The target is an immunoglobulin V-set domain-containing protein from the greater bamboo lemur, Prolemur simus. The binding site has two main parts: a greasy helix near the start of the chain, and a face of beta strands with their neighbouring loops.

Target sequence: MEPPSAPPHRGRVPWQGLLLTVSLVTFWNPPATAQLTMESVPPNAVEGKDVLLLIHNLPQDALGYNWYRGDKVDSSHRIVSYVTGTQVNTTGPAYSGRETIYPNGSLLFQNVTLNDAGHYTLHLIKADLQNEEVTGQFRVYRGSSTEILWASLLQPI

The binder is a helical minibinder of 90 residues.

Starting sequence: DEEIRRMIREIRRLARESKALIEETAREKDKKEKERKKKEVYRMLRRLVRAYRRLLIYLAEREGMEGMMMPVLRNFKRIFNKYIAMVLEL

Predicted starting complex, target first:
């Protein structure tokens, strides 16, 4: 039973209990966020360089994320998982050894190859166990001055 | 407090059932059936979260019970993060 207070309960509720209650409600009922989007930095990667798949507007209530090679959620193509509560990542079947996941959901590829080009999908689990996903892509070019010139001359319009 | 004990028993039951369903789902080979079971896993985990929320709110509304909230929250984080890690691998 809640102890009496004057005025009834609002002015007498212990502030630690109030703060914990507000934190719990916010954790499980967060405000709506802007749309989840993905940007490749750079959008056209050079072979041997790094690419960041940058996530914008990651929900603050995200509990964990999966990254997948491809344009769909497919457990056989999982690259890495991240649990926000423990800050632990776990590699998956498609992990190449060159990927790093960040707490904001972004994925860094080091020393990209031509075979790394293509689609990538982020899947996340939110509070109340709702799911979101976003798919993006990047392209990879050879990138030497000579090879850039050749690629420019040979590409279709 | 009997109400607290009842809430703890319900949490323990939901935690056991959730873990069992996640493990059953991980063993499922049929893609369509696995997706059906994953939806049930999410439903069970939502029930587990709600059970913890009820207990924490109950403790927050009772004077002198704030000291029990941190142990409950630590237990919730441990269990839930474990199950999220398992679900991410499904």
């Amino acid at each position: 039973m809640e102890p009496p207070s004057a005025p009834p309960h609002r002015g007498r509720v212990p502030w630690q209990g109030l703060l914990l209650t507000v934190s719990l409600v916010t954790f499980w009922n967060p405000p709506a966020t802007a749309q989840l989007t993905m940007e490749s930095v750079p959008p056209n990667a050079v072979e041997g360089k790094d690419v960041l798949l940058l996530i914008h507007n990651l929900p603050q209530d995200a509990l964990g994320y999966n990254w997948y090679r491809g344009d769909k959620v497919d457990s056989s193509h999982r690259i890495v998982s991240y649990v926000t509560g423990t800050q632990v990542n776990t590699t998956g079947p498609a992990y190449s050894g060159r990927e790093t996941i960040y707490p904001n959901g972004s994925l860094l590829f080091q020393n990209v190859t031509l075979n790394d080009a293509g689609h990538y999908t982020l899947h996340l689990i939110k509070a109340d166990l709702q799911n979101e996903e976003v798919t993006g892509q990047f392209r990879v070019y050879r990138g030497s001055s000579t090879e850039i010139l050749w690629a420019s001359l040979l590409q279709p319009i | 407090d009997e109400e607290i004990r009842r809430m703890i028993r319900e949490i323990r039951r939901l935690a056991r059932e959730s873990k069992a369903l996640i493990e059953e789902t991980a063993r499922e080979k049929d893609k369509k059936e696995k997706e059906r079971k994953k939806k049930e896993v999410y439903r069970m985990l939502r029930r587990l979260v709600r059970a913890y929320r009820r207990l924490l709110i109950y403790l927050a509304e009772r004077e002198g019970m704030e000291g029990m909230m941190m142990p409950v929250l630590r237990n919730f984080k441990r269990i839930f993060n474990k199950y999220i890690a398992m679900v991410l691998e499904l």

At the start, the binder's second and third helices lie against the target, reaching L20, L24 and W28 on its helix and residues such as L63, I125 and L129 on its strands. Each step makes one swap in the running best, the top design so far, and is judged against it. All structures and outcomes here come from computational prediction, and none is measured.

## Step 1: E89→Q

Binder E89, at the end of the third helix, only grazes target R78 and T90. Predicted affinity with E89→Q: improved. The glutamine hydrogen-bonds to target R78 and S81. Its amide can both donate and accept hydrogen bonds, which may suit this polar patch better than a carboxylate does. Q89 joins the running best.

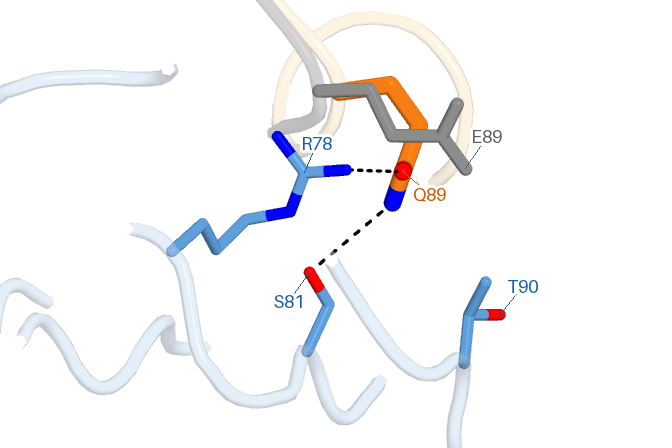
E89→Q, with the old side chain in gray, the new one in orange, and target R78, S81 and T90 in blue. Only one of the repeated predictions is pictured each time, with dashes for its possible hydrogen bonds; the description keeps to bonds found in a majority of the models.

## Step 2: R46→P

In the binder's second helix, R46 rests against target L129 and hydrogen-bonds to its backbone. Modelled with the target, the R46→P variant seems a weaker binder. Proline still touches L129 but loses the hydrogen bond, and it probably strains the helix too, since it has no backbone NH. R46 stays.

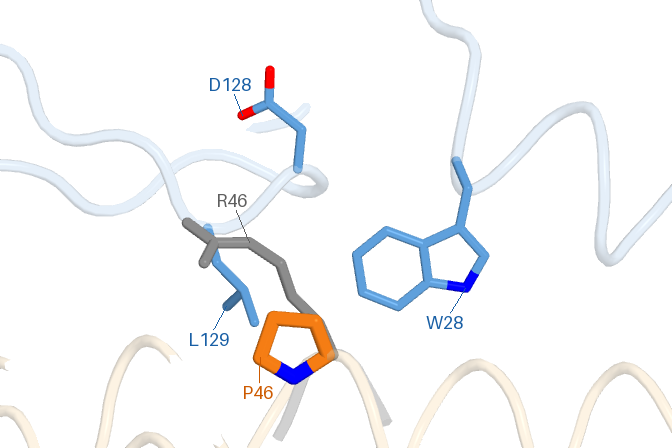
R46→P beside target W28, D128 and L129.

## Step 3: L90→Y

L90, the binder's terminal residue, makes only glancing contact with target S75. If L90→Y is introduced, binding is predicted to weaken sharply. The variant cannot be placed on the target with confidence, and leucine's faint contact does not explain so large an effect. The swap is dropped.

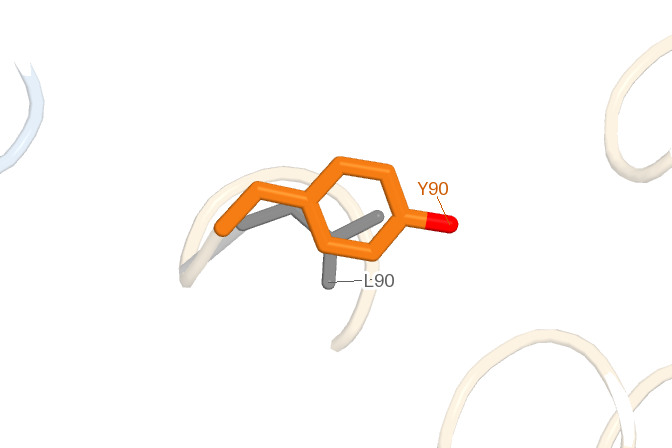
L90→Y, with no target residue near enough to be drawn.

## Step 4: I57→L

Binder I57, in the second helix, brushes T21 on the target's helix. Expected affinity with I57→L: about the same. Leucine touches T21 just as lightly, so the branching of the side chain seems to matter little here. The running best keeps I57.

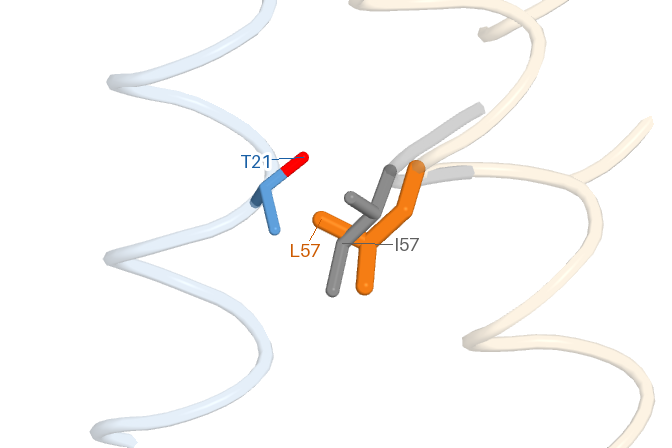
I57→L next to target T21.

## Step 5: M69→A

M69, early in the binder's third helix, lies against target G17 and L20. In the modelled complex, the M69→A variant looks a much stronger binder. Alanine keeps the contact with L20, and the interface adjusts elsewhere: binder V49 meets target L129, binder L56 meets target W28, and binder A60 meets target L20, while binder Y42 loses its hydrogen bond to target N131.

Removing the long methionine may let the binder settle closer to the target's helix, an example of how a smaller side chain can help its neighbours pack. A69 is carried forward.

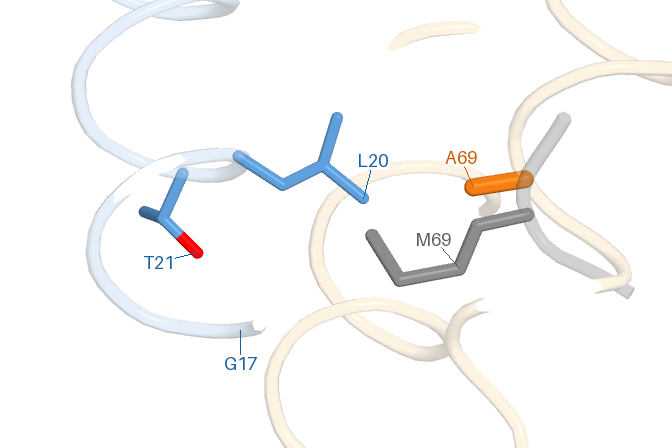
M69→A with target G17, L20 and T21.

## Step 6: F76→Y

Binder F76, midway along the third helix, sits against the rings of target F27 and W28. With F76→Y in place, binding is expected to improve. Tyrosine keeps both contacts and adds a hydrogen bond to W28. The gain probably comes from adding a polar interaction without giving up any aromatic packing. Y76 enters the running best.

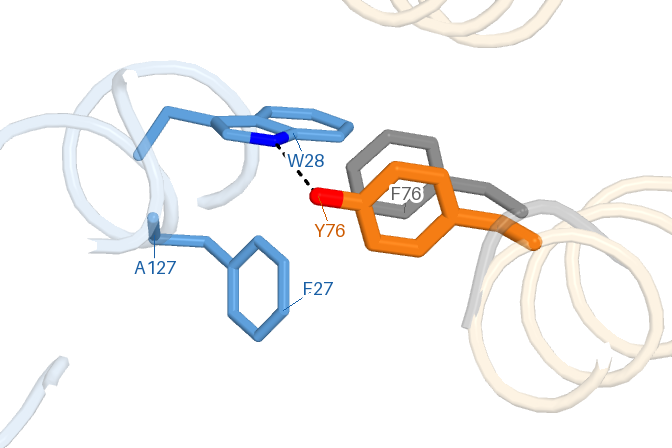
F76→Y among target F27, W28 and A127.

## Step 7: P71→A

P71, in the binder's third helix, has no lasting contact with the target. Computed affinity with P71→A: essentially unchanged. Alanine has none either. It is usually the better helix former, but that seems to bring no benefit to this interface, and P71 remains.

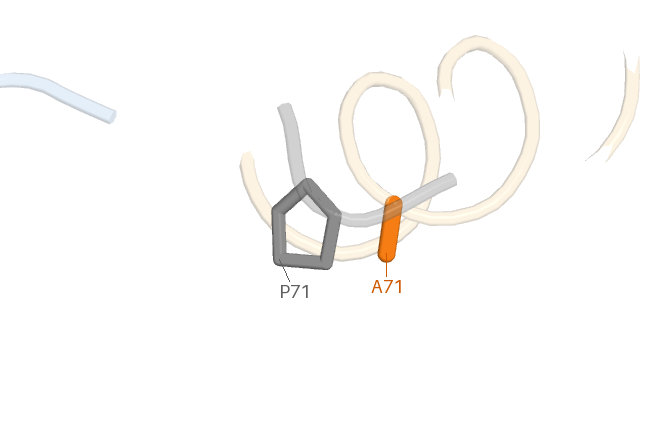
P71→A, with no target residue close enough to show.

## Step 8: L45→V

Binder L45, in the second helix, leans on target L129. The L45→V variant is modelled as a far weaker binder. Valine still reaches L129, but binder V49 loses its contact with target W28. Being shorter and branched close to the backbone, valine may fit less snugly and shift how the helix sits. L45 is kept.

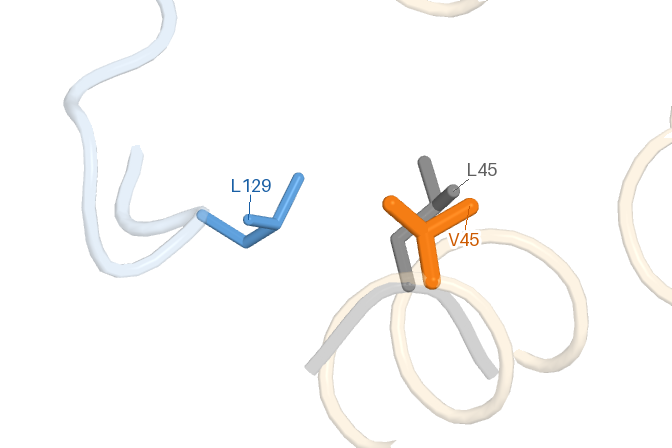
L45→V beside target L129.

## Step 9: L88→Y

Near the end of the third helix, binder L88 nestles against target G64, Y65, N66 and S81, with a backbone hydrogen bond to N66. If L88→Y is made, predicted binding falls steeply. No reliable bound arrangement emerges, so there are no new contacts to read. The tyrosine ring is plausibly too large for this spot on the strands. L88 stays.

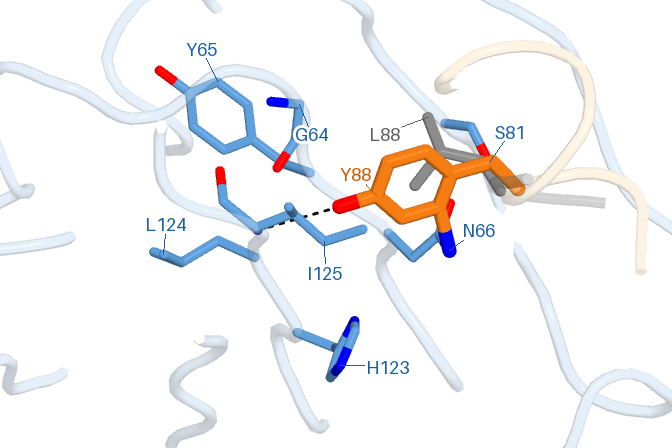
L88→Y with nearby target residues, including G64, Y65, N66, S81 and I125.

## Step 10: I84→K

Binder I84, in the third helix, sits on the hydrophobic pair of target L63 and I125. Predicted affinity with I84→K: greatly reduced. The binder's position on the target becomes uncertain. A likely cause is the cost of pulling lysine's charge out of water and into a greasy patch. The running best retains I84.

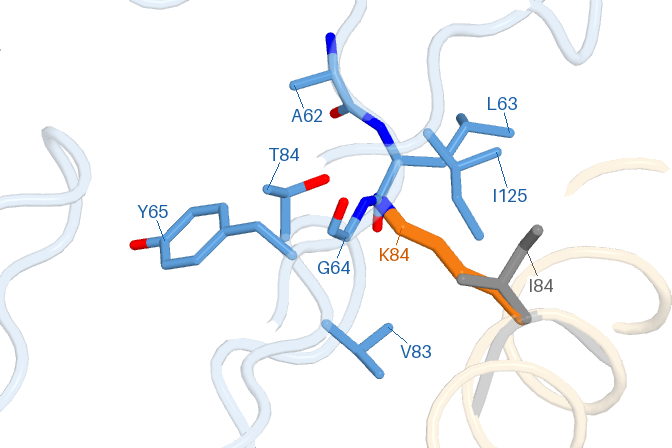
I84→K laid onto the earlier design's pose, near target L63, G64, V83 and I125.

## Step 11: E63→W

E63, in the loop between the binder's second and third helices, hydrogen-bonds to the backbone of target R10. Modelled in the complex, the E63→W variant appears to bind more weakly. Tryptophan gives up that bond and rests against target P14 instead, a contact that apparently does not repay the loss. E63 stays.

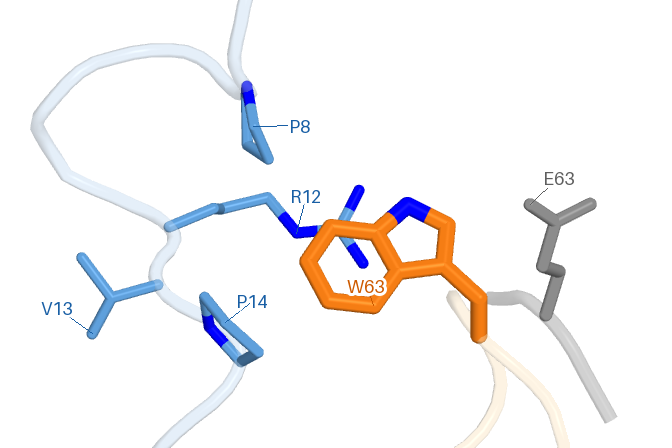
E63→W, with the old binder laid onto the new pose, near target P8, R12, V13 and P14.

## Step 12: R53→F

Binder R53, in the second helix, lies along target W28. Introducing R53→F is predicted to weaken binding greatly. Phenylalanine touches both target F27 and W28, but binder Y76 loses its packing and hydrogen bond with W28, and binder R46 loses its bond to the backbone of target L129.

The new ring may compete with binder Y76 for the same aromatic patch, so that a local gain costs more elsewhere. R53 is retained.

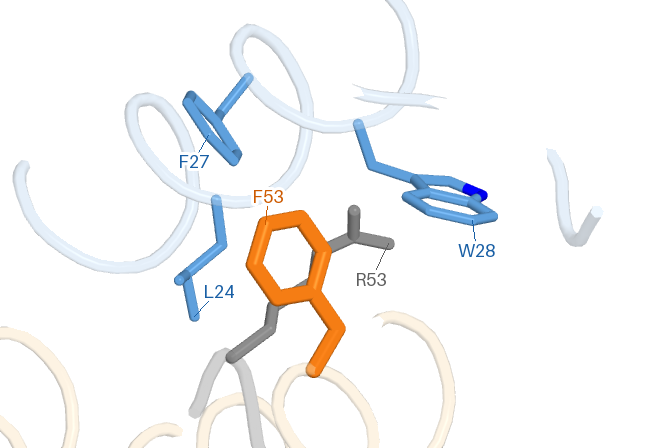
R53→F against target L24, F27 and W28.

## Step 13: A85→H

A85, in the binder's third helix, just skims target V83. Expected affinity with A85→H: little changed. Histidine lightly touches target V83 and T90, while binder Q89 loses its hydrogen bond to target S81. There seems to be room for a larger residue here, but no net gain from this one. A85 remains.

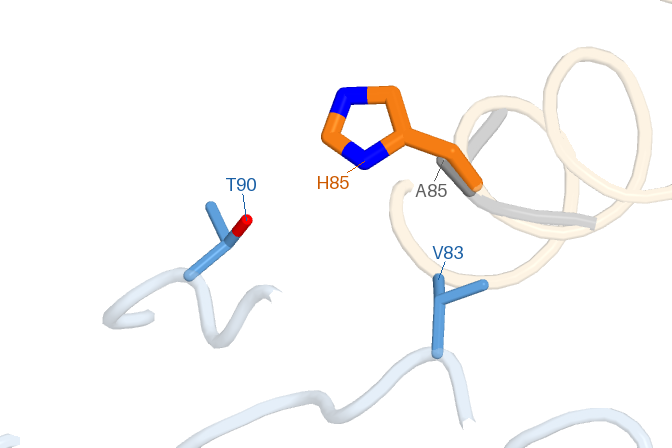
A85→H near target V83 and T90.

## Step 14: I57→Y

In the current running best, binder I57 rests on target T21. The modelled I57→Y variant seems about equal as a binder. Tyrosine reaches target L24 and V25 instead. Binder E66 also gains contacts with target Q16 and G17, and binder A69 with target L20.

As with leucine earlier, the position appears tolerant, and extra contacts need not mean better predicted binding. I57 is kept.

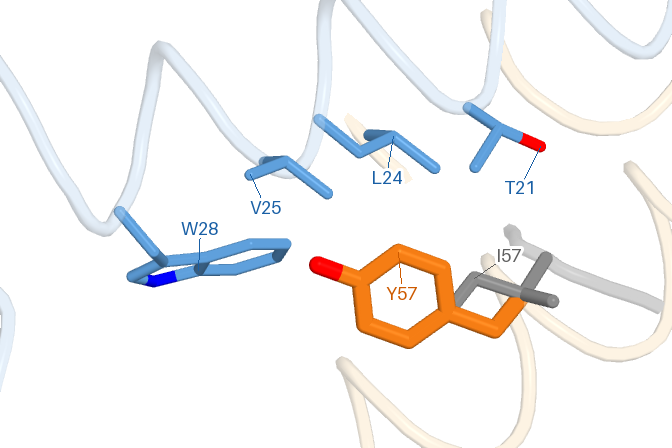
I57→Y alongside target T21, L24, V25 and W28.

## Step 15: L45→R

Binder L45 makes a leucine-to-leucine contact with target L129. If L45→R is introduced, binding is expected to be far weaker. The prediction no longer settles on a trustworthy complex. Together with the valine result, this suggests that the position needs both leucine's shape and its nonpolar character. L45 stays.

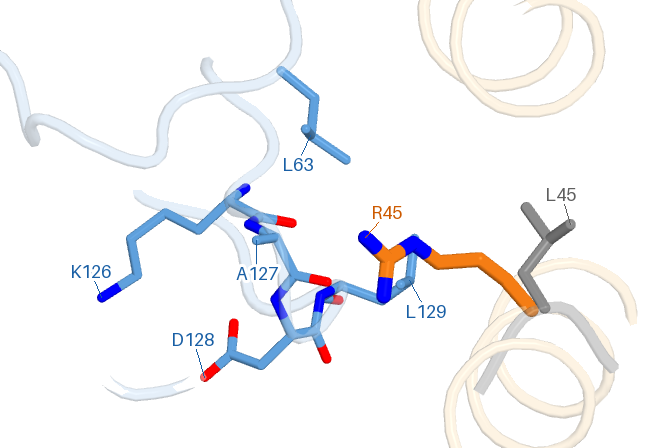
L45→R laid onto the earlier design's pose, near target L63, K126, A127, D128 and L129.

## Step 16: L88→I

Binder L88 sits against target G64, Y65, N66 and S81 and has its backbone hydrogen bond to N66. Computed affinity with L88→I: much lower. Isoleucine keeps all those contacts, but neighbouring binder Q89 loses its hydrogen bonds to target R78 and S81 and lies against target T90 instead.

Branching next to the backbone may nudge the end of the helix out of place. Since tyrosine also fares badly, the fit seems to depend on leucine's particular shape. L88 is retained.

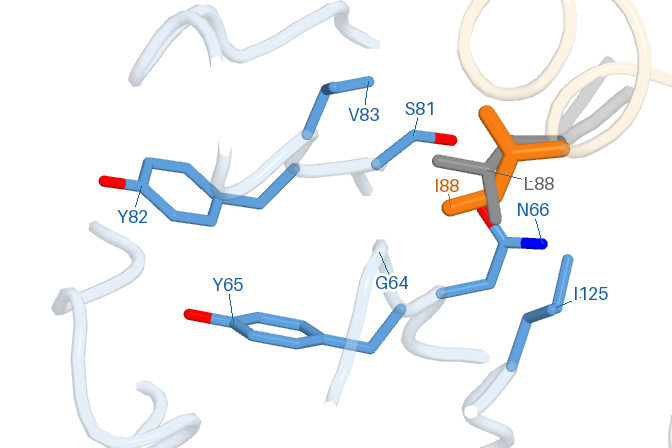
L88→I with nearby target residues, including G64, Y65, N66 and S81.

## Step 17: Q89→Y

Binder Q89 hydrogen-bonds to target R78 and S81. Modelled with the target, the Q89→Y variant looks a far weaker binder. Tyrosine lies against target R78 and T90 and hydrogen-bonds to T90, and binder E63 gains a bond to the backbone of target R12.

These additions apparently cannot replace the bridge between target R78 and S81, which glutamine forms and neither glutamate nor tyrosine does. Q89 stays.

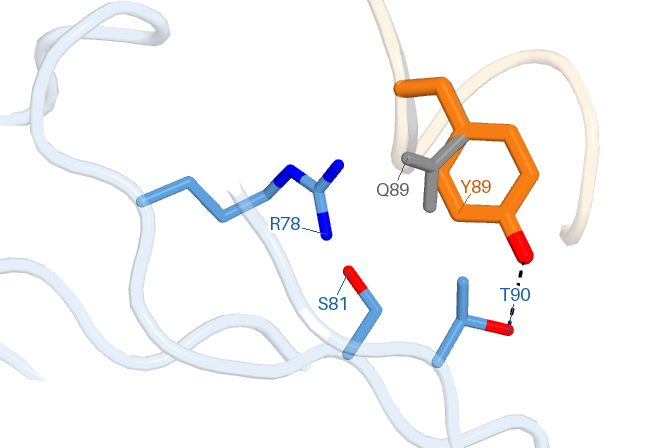
Q89→Y beside target R78, S81 and T90.

## Step 18: Y76→I

Binder Y76 presses against target F27 and W28 and hydrogen-bonds to W28. With Y76→I introduced, binding is predicted to weaken. Isoleucine holds no consistent contact with the target, probably because it lacks the reach and flat face shared by phenylalanine and tyrosine. Y76 is kept.

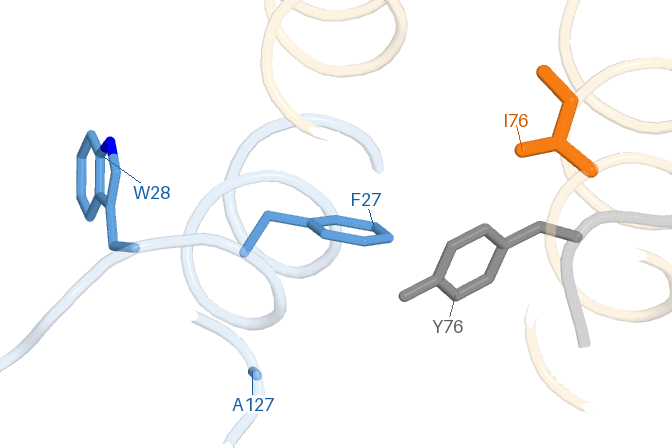
Y76→I with target F27, W28 and A127.

## The best design

The best design overall is the one from step 6, carrying E89→Q, M69→A and F76→Y. Its predicted binding is far better than that of the starting design, and its interface is modelled with confidence.

Final sequence: DEEIRRMIREIRRLARESKALIEETAREKDKKEKERKKKEVYRMLRRLVRAYRRLLIYLAEREGMEGMAMPVLRNYKRIFNKYIAMVLQL

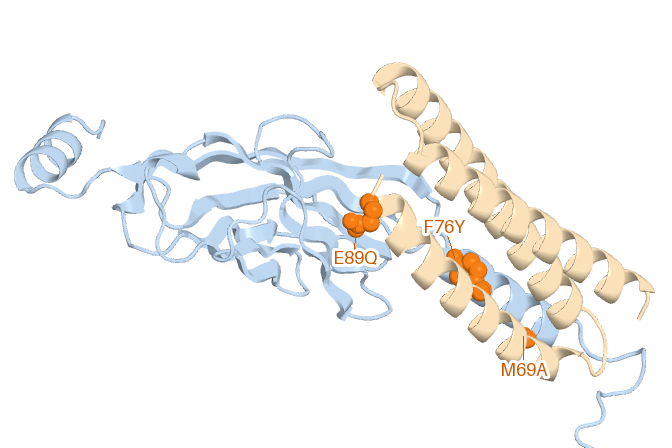
The whole final complex, with the target in pale blue, the binder in pale orange, and the side chains changed by M69→A, F76→Y and E89→Q as orange spheres.

## What this target wants

On the target's strands, the predictions favor closely fitted aliphatic side chains: binder L45 on target L129, binder I84 on target L63 and I125, and binder L88 against target G64, Y65, N66 and S81. Around them, they favor specific hydrogen bonds, from binder Q89 to target R78 and S81, and from binder R46 to the backbone of target L129.

On the target's helix, W28 is the hub. The predictions prefer tyrosine at binder position 76, where it both packs and hydrogen-bonds, with binder R53 also lying against the tryptophan. A small alanine is preferred at binder position 69, near target L20, and a hydrogen-bond acceptor such as glutamate at binder position 63, facing the loop before that helix. Binder positions 57, 71 and 85 tolerate the swaps tried but gain nothing from them.

In the binder, the predictions argue against positive charge at 45 or 84, beta-branched replacements at 45, 76 or 88, proline at 46, and the aromatic rings tried at 53, 63, 88, 89 and 90. Added bulk never improves predicted binding in this series. The favored changes are a better-matched polar group, a well-placed hydroxyl and a trimmed side chain.